The target was a DUF4919 domain-containing protein from Pirellulaceae, or possibly one domain of it: MKEEFLSLIRSPCRQTYLNARTVLLQSEQFDPYSDEINDIVDVMEDKQWDRAAKMISEASCNLLLSPRAHLLMAKVCEEQGDNERRQFEGMTAAAICEGILATGEGSQASPYLISRTMDEYDVLAFLEKELQSQSLVHEDRHIYDKITCTDGTELWFDITELYARANKFSSDN

The starting design was a helical minibinder of 63 residues: MSFRERIIRFFINFVLSEIRWIAKNMGNREKAKKRAPLFLSMLEQFIEIFGSVDPDDEEELDE

The two are predicted to dock like this:
Amino acid sequence: MKEEFLSLIRSPCRQTYLNARTVLLQSEQFDPYSDEINDIVDVMEDKQWDRAAKMISEASCNLLLSPRAHLLMAKVCEEQGDNERRQFEGMTAAAICEGILATGEGSQASPYLISRTMDEYDVLAFLEKELQSQSLVHEDRHIYDKITCTDGTELWFDITELYARANKFSSDN
Amino acid sequence: MSFRERIIRFFINFVLSEIRWIAKNMGNREKAKKRAPLFLSMLEQFIEIFGSVDPDDEEELDE
Repeated sequence: MKEEFLSLIRSPCRQTYLNARTVLLQSEQFDPYSDEINDIVDVMEDKQWDRAAKMISEASCNLLLSPRAHLLMAKVCEEQGDNERRQFEGMTAAAICEGILATGEGSQASPYLISRTMDEYDVLAFLEKELQSQSLVHEDRHIYDKITCTDGTELWFDITELYARANKFSSDN
Repeated sequence: MSFRERIIRFFINFVLSEIRWIAKNMGNREKAKKRAPLFLSMLEQFIEIFGSVDPDDEEELDE
């Protein structure tokens, strides 16, 4: 996994993202719908930066390819005075988004592939789009998330491989 | 647009997206009042870093 992840960060493209994604999805422990982000943000609200960093590190089995997890770590590193890691985490978040965008064109015929359902919103932010609505589309043997943006753009994500693993988990936060 | 500028715009848009979501969809107002300031502080810090870094410097200077 380390080699695939570093290859993605050094050269974000379709192949490097999908290689890292494949390794991640093969782990039986990986949960693409896990909710560690809510708990991490709660700790950050209380300015417990060292605790937040530990929680992110311990959740790496689920969060390694999450752009927002890396952005949150960049904030934690800023508060810890670790400017080299802050910069690396910001670059990592962007590299993951570039990798996702390289998997498709965002259409139903050429959808984006992601590793976690929250990645959809990070991609919207990366594309400078605003969410208007979202719908789940079942078609043939594919399950898609269709995102409609406020400018009328529709972005399609093929979540077939994630949907079978995703257990409903509600956060009251 | 440079890769560095792309990262900065991404971070800003991420923070703004989270704040919009909190304002529109977070039903627990007390939770929203604690979470929104965190994301706003992320935006303020990023603007400060932006103003202090020379983009033409070949050697990396942080802050």

The site was mostly helical. The binder's first helix lay across a largely hydrophobic patch formed by target Leu71, Gly90, Met91, Ala93, Ala94, Cys97, Ala125 and Phe126, with charged residues around the rim. Its second helix ran from an acidic stretch, at target Asp42 and Glu45, past Met44 and Trp49 to Lys75 and Glu78. All structures and outcomes here came from a prediction model's assessment of the interface, and none was confirmed by experiment. Each design was compared with its parent, the best design up to that point.

The first design combined Lys24Tyr, Lys31Asn and Arg35Tyr, and was predicted to be severely damaging. The model could no longer place the binder with confidence. Lys24 had made no steady contact, but Lys31 and Arg35, on the second helix, had both formed salt bridges with target Asp42 and Glu45. Removing both positive charges opposite that acidic stretch was a plausible cause.

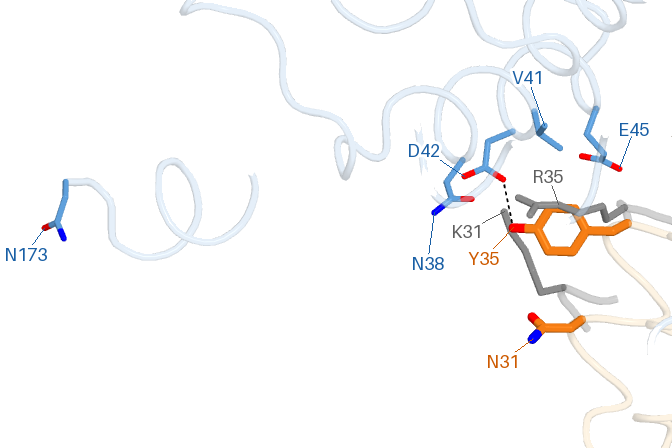
Arg35Tyr and Lys31Asn near target Asn38, Val41, Asp42 and Glu45, with old side chains gray, new ones orange and target residues blue. In every panel, a dashed line is a polar contact in that particular model; the text counts only contacts that most of the models share.

Phe3Met with Asp62Lys was predicted to be tolerated, leaving the parent in place. Phe3, at the start of the first helix, had rested on target Met91 and Ala94, whereas methionine made no steady contact. Position 62, in the third helix, stayed clear of the target. The ring at position 3 appeared dispensable.

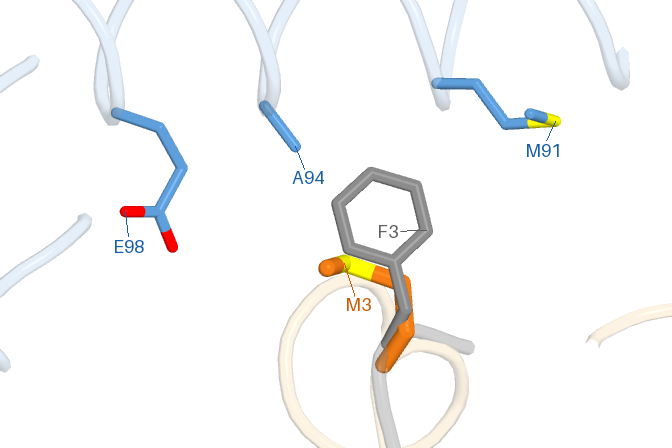
Phe3Met beside target Met91, Ala94 and Glu98.

Pairing Phe3Met with Leu38Phe gave a design that was superior by the score, and it became the parent. Leu38, midway along the second helix, had touched target Met44 and Trp49; phenylalanine lay against Val41, Met44 and Glu45. Binder Lys34 also gained a salt bridge to target Asp46. Since Phe3Met had made little difference in the previous design, Leu38Phe was the likelier contributor, perhaps because its broad ring covered more of the target helix.

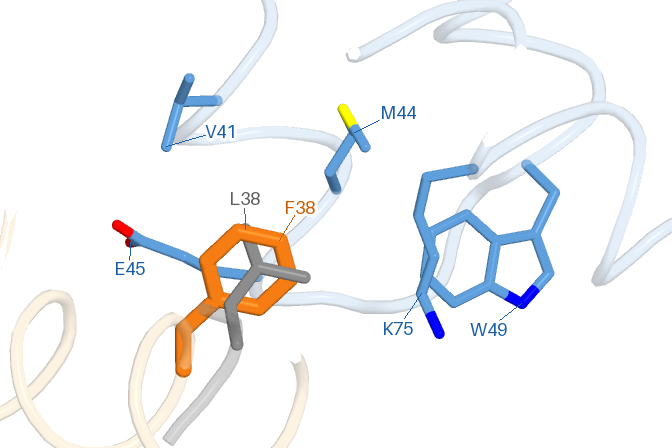
Leu38Phe among target Val41, Met44, Glu45, Trp49 and Lys75.

Ile7Ser, Phe10Met and Arg35Val together made the binder far less likely to bind, by the model. No reliable pose emerged. Ile7 had covered target Gly90 and Met91, and Phe10 had sat amid target Leu71, Ala93, Ala94, Cys97, Ala125 and Phe126. Valine could replace neither the salt bridges of Arg35 nor its hydrogen bonds to target Asn38. With both helices altered, no single mutation could be blamed.

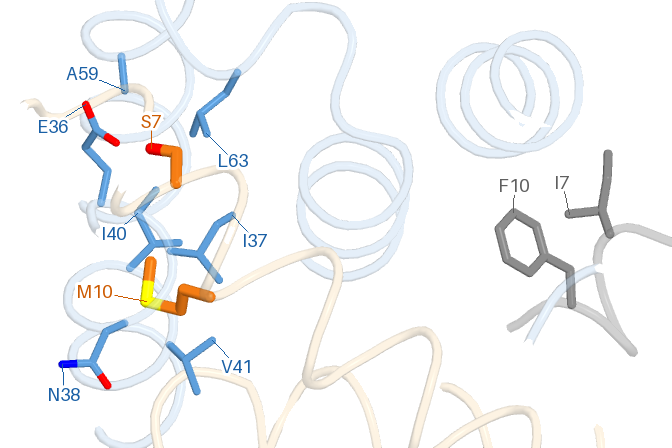
Phe10Met and Ile7Ser, with the variant laid onto the parent's pose and target Glu36, Ile37, Asn38, Ile40, Val41, Ala59 and Leu63 drawn.

Arg6His with Phe14Tyr left the score essentially unchanged, and neither was kept. Histidine lost the arginine's salt bridge to target Glu98 and only grazed Phe126. Further along the first helix, Tyr14 still packed against target Arg68 and Leu71, though no longer Leu72. That site seemed to accommodate an added hydroxyl.

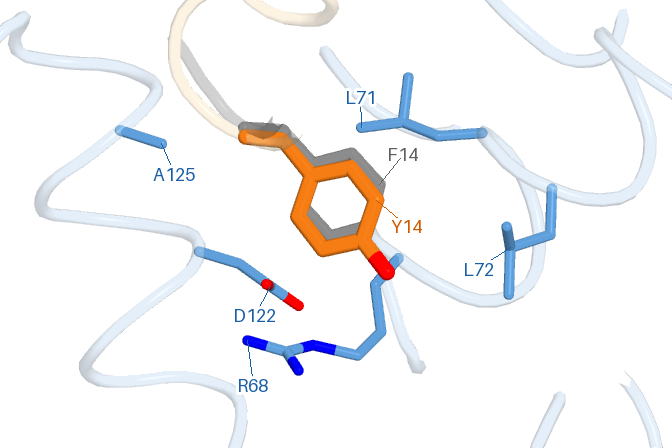
Phe14Tyr with target Arg68, Leu71, Leu72, Asp122 and Ala125.

The combination of Phe10Met and Glu18Ile was far inferior by the score. The binder's placement again became uncertain. Flexible methionine may have filled the hydrophobic pocket less well than a flat, rigid ring, but isoleucine also removed the charge that had paired Glu18 with target Arg68, so either could have been responsible.

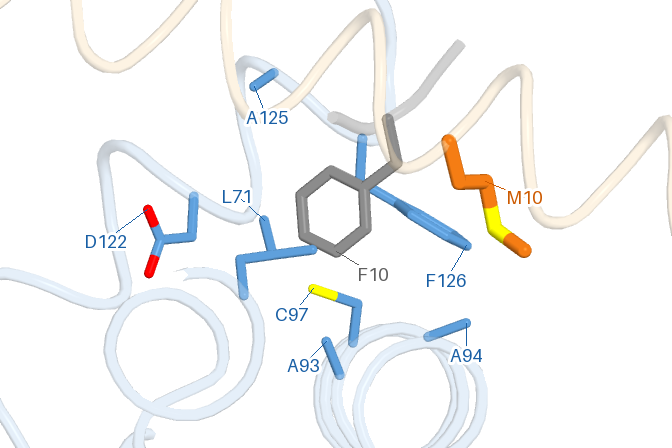
Phe10Met amid target Leu71, Ala93, Ala94, Cys97, Ala125 and Phe126.

Arg20Pro and Lys34Met were predicted to be highly damaging as a pair. The model found no convincing arrangement for the complex. Arg20 had formed a salt bridge with Glu130, in a target loop, and Lys34 another with target Asp46. Besides removing a charge, proline lacks a backbone amide hydrogen and may have disrupted the first helix.

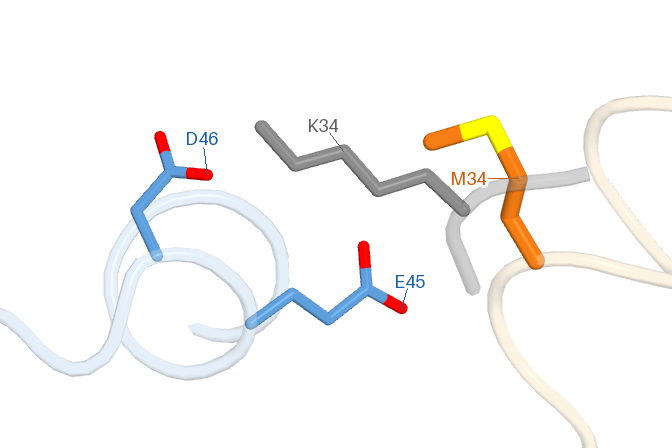
Lys34Met opposite target Glu45 and Asp46.

With Phe10Leu and Ile49Leu, binding became much less likely, by the model. Here too the pose was unresolved. Ile49, late in the second helix, had only brushed target Glu78, and its replacement was conservative. Suspicion therefore fell on position 10, where leucine, like methionine, kept the hydrophobic character but gave up the ring.

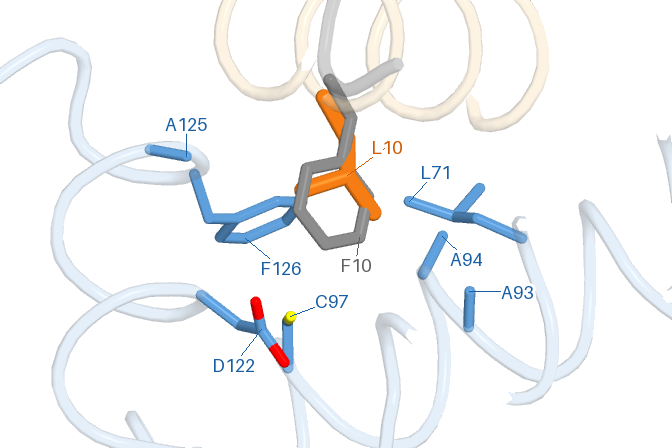
Phe10Leu amid target Leu71, Ala93, Ala94, Cys97, Ala125 and Phe126.

Ile7Val, Ser17Gly and Phe50Tyr were together predicted to be advantageous, and all three were carried forward. Valine preserved the packing on target Gly90 and Met91, while positions 17 and 50 made no steady contact before or after. Binder Phe10 picked up target Asp122, and binder Phe14 lost target Leu72. These small shifts did not clearly explain the gain.

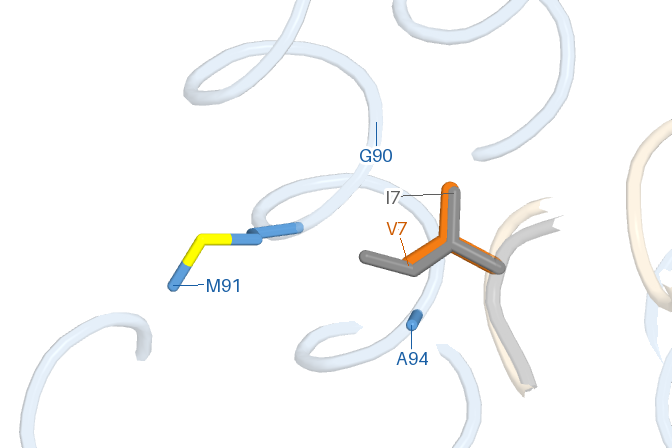
Ile7Val against target Gly90, Met91 and Ala94.

A design carrying Arg6His, Phe14Trp and Glu18Tyr was inferior by the score. Tryptophan reached further than phenylalanine, adding target Leu72, Asp122 and Ala125 and hydrogen bonding to Asp122, which binder Phe10 stopped touching. However, His6 lost the salt bridge to target Glu98, and Tyr18 made only glancing contact with target Arg68. As Arg6His had been tolerated before, the bulkier ring or the lost Glu18 charge seemed the likelier cost.

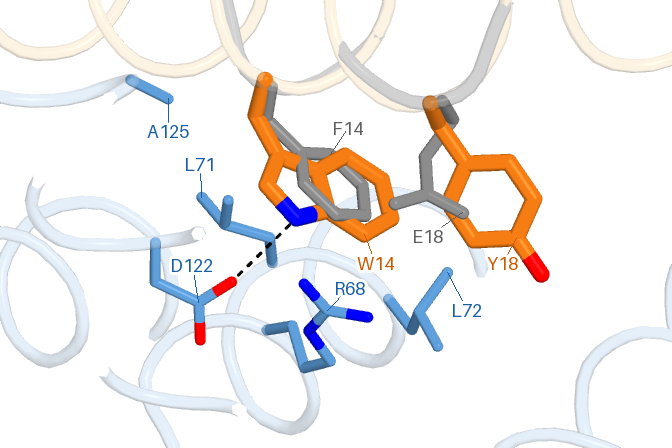
Phe14Trp and Glu18Tyr near target Arg68, Leu71, Leu72, Asp122 and Ala125.

Asn13His, Phe38Tyr and Ile49Lys made a design less likely to bind, by the model. His13 retained the contacts with target Ala125 and Glu128, and Lys49 merely skimmed target Glu78 without forming a salt bridge. Tyr38 kept target Met44 and Glu45 but lost Val41. Its hydroxyl may have suited that partly hydrophobic surface poorly, though this was not tested alone.

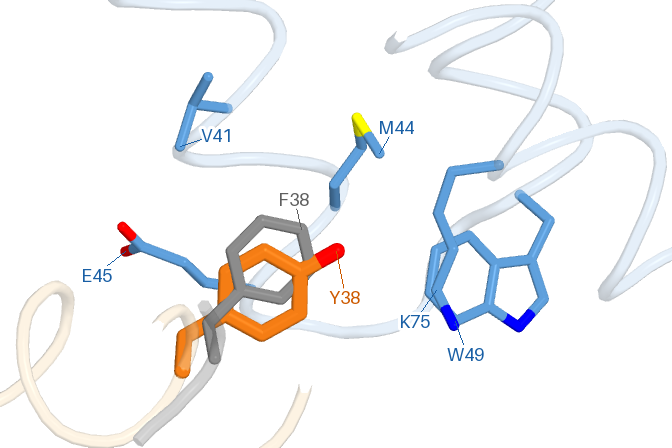
Phe38Tyr among target Val41, Met44, Glu45, Trp49 and Lys75.

Asn13Gln with Glu48Thr was predicted to be neutral, so the parent stood. Glutamine lay on target Ala125 and Glu128 just as asparagine had, and position 48 engaged the target in neither form. The edge of the patch apparently had room for a longer amide.

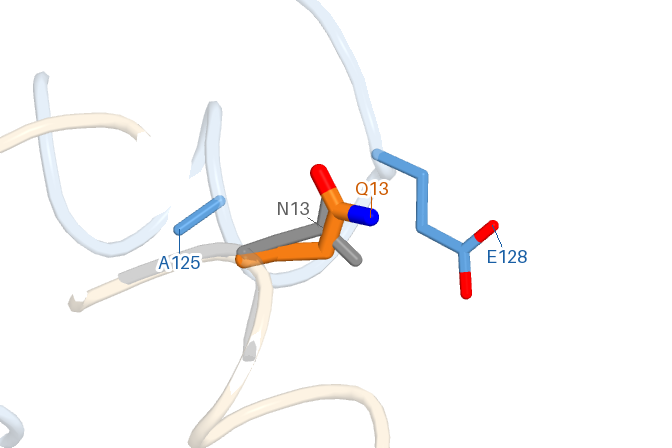
Asn13Gln beside target Ala125 and Glu128.

Arg9Ala and Phe11Leu, both on the first helix, were predicted to be damaging in combination. Alanine abolished the salt bridge from Arg9 to target Glu128. Leucine stayed on target Leu71 but no longer reached Ala74 as the ring had. Each mutation removed a contact, and this design alone could not separate them.

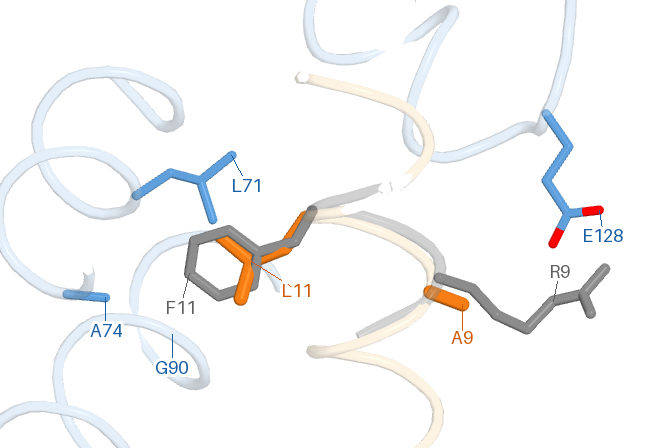
Phe11Leu and Arg9Ala with target Leu71, Ala74, Gly90 and Glu128.

The model rated Arg6Thr with Arg20Asn about as likely to bind as the parent, which was retained. Thr6 packed on target Phe126 in place of the salt bridge to Glu98, and Asn20 held target Glu130 through a hydrogen bond. Neither arginine seemed essential, which suggested that the earlier Arg20Pro design had suffered from the proline or from Lys34Met more than from the lost charge at position 20.

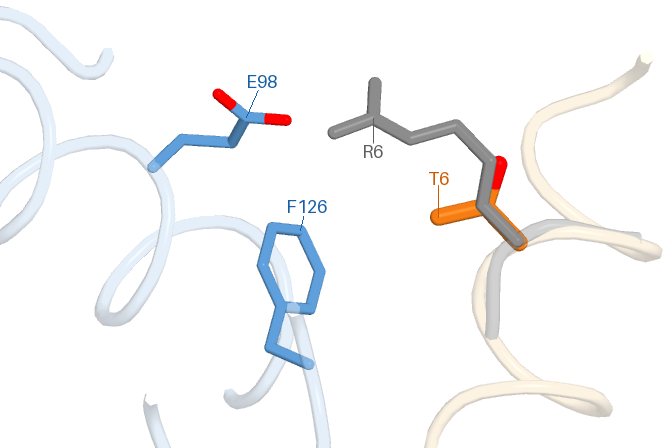
Arg6Thr near target Glu98 and Phe126.

Ile22Val, Phe39Ile and Asp57Glu produced a design that was greatly inferior by the score. Of the three original residues, only Phe39 had touched the target, at Val41, and isoleucine lost that contact. Binder Lys31 and Arg35 also both lost their salt bridges to target Asp42. Smaller side chains at 22 and 39 may have changed how the binder's helices packed and presented those charges.

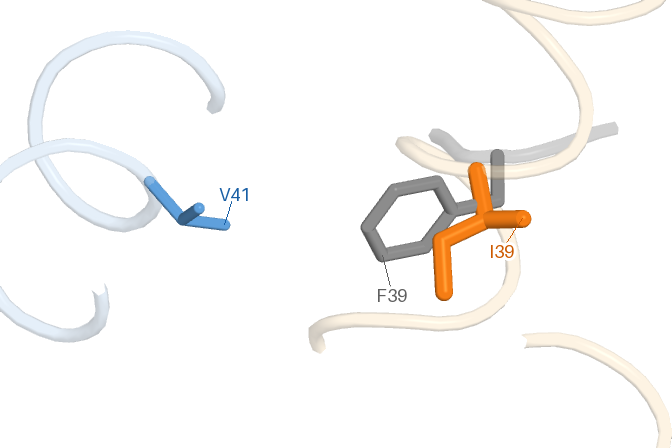
Phe39Ile next to target Val41.

Phe11Leu, this time with Ser52Glu, was predicted to be advantageous, and this design became the parent. Leu11 lost target Ala74 and scarcely touched Leu71, while loop position 52 made no steady contact either way. The gains came along the second helix, where Phe38 met target Trp49, Gln45 packed on target Glu78 and Phe46 reached target Ala74. The smaller leucine may have let that helix settle closer, although Glu52 could have contributed. The result also pointed to Arg9Ala as the liability in the earlier pairing.

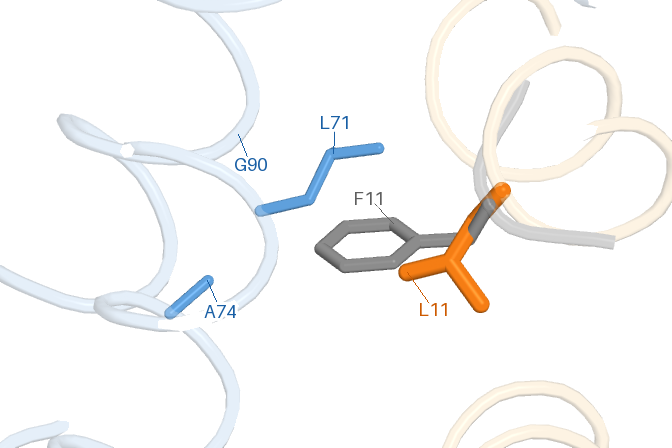
Phe11Leu near target Leu71, Ala74 and Gly90.

Val15Ile with Ile49Phe lowered the likelihood of binding, by the model. Position 15 remained out of contact. Ile49 had by now packed on target Glu78 and Arg86, but phenylalanine kept only Arg86, and binder Phe46 lost both target Ala74 and Arg86. The larger ring may have crowded this end of the interface.

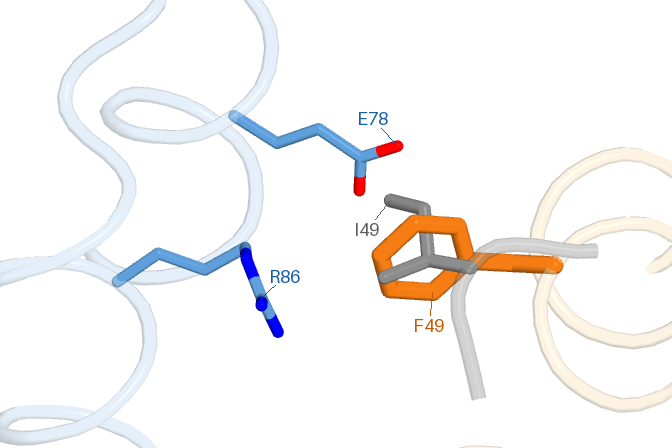
Ile49Phe beside target Glu78 and Arg86.

Val7Phe, Leu11Arg and Phe38Leu were jointly predicted to be very damaging. No dependable pose remained. Phenylalanine put bulk where valine had fitted against target Gly90, and arginine brought a charge next to hydrophobic target Leu71. Leucine removed a ring that had spanned target Val41, Met44, Glu45, Trp49, Leu72 and Lys75. Any of these could have contributed.

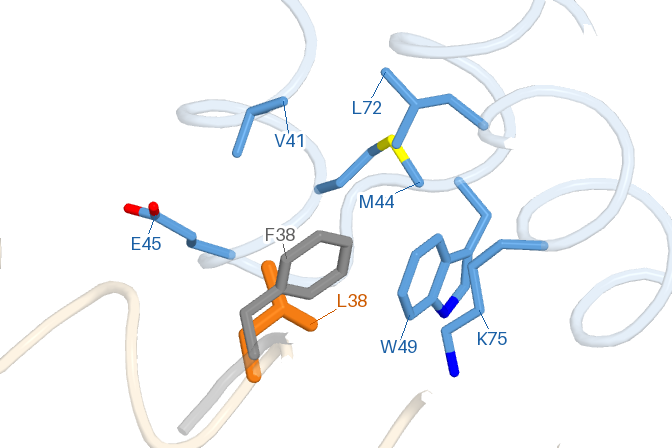
Phe38Leu, with the variant laid onto the parent's pose, among target Val41, Met44, Glu45, Trp49, Leu72 and Lys75.

The best design overall carried Phe3Met, Ile7Val, Phe11Leu, Ser17Gly, Leu38Phe, Phe50Tyr and Ser52Glu. It was far superior to the start by the score, and its interface was predicted with confidence. In this complex, Met3 touched target Met91 and Tyr50 hydrogen bonded to target Arg86.

Its sequence was: MSMRERVIRFLINFVLGEIRWIAKNMGNREKAKKRAPFFLSMLEQFIEIYGEVDPDDEEELDE

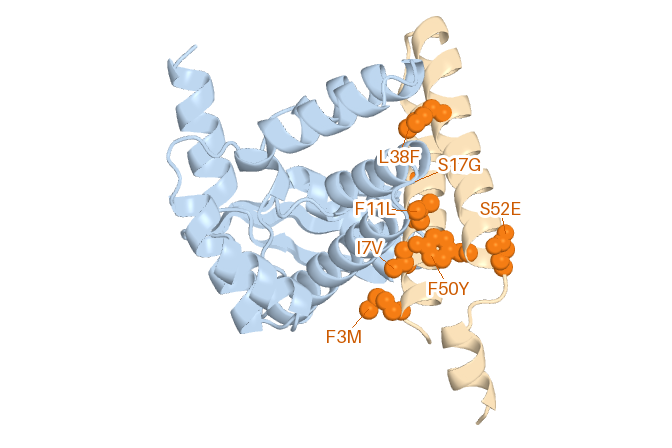
The whole final complex, with the target pale blue, the binder pale orange and side chains that differ from the start as orange spheres.

Taken together, the predictions favored two phenylalanine anchors on the binder: Phe10 in the pocket around target Leu71, Ala94 and Phe126, and Phe38 against target Val41, Met44 and Trp49. Around them, they favored modest aliphatic residues at binder positions 7, 11 and 49, phenylalanine at 39, and phenylalanine or tyrosine at 14. At the rim, they favored complementary charges, with binder Lys31, Lys34 and Arg35 facing target Asp42, Glu45 and Asp46, binder Arg9 facing target Glu128, and binder Glu18 facing target Arg68. Binder positions 3, 6, 13 and 20 were more forgiving.

The changes to avoid, by the model, were aliphatic replacements for Phe10, loss of those favored charges, proline within the first helix, and larger rings at 7, 14 or 49. Because every design changed several residues at once, these preferences remained inferences, best supported at positions 10 and 38.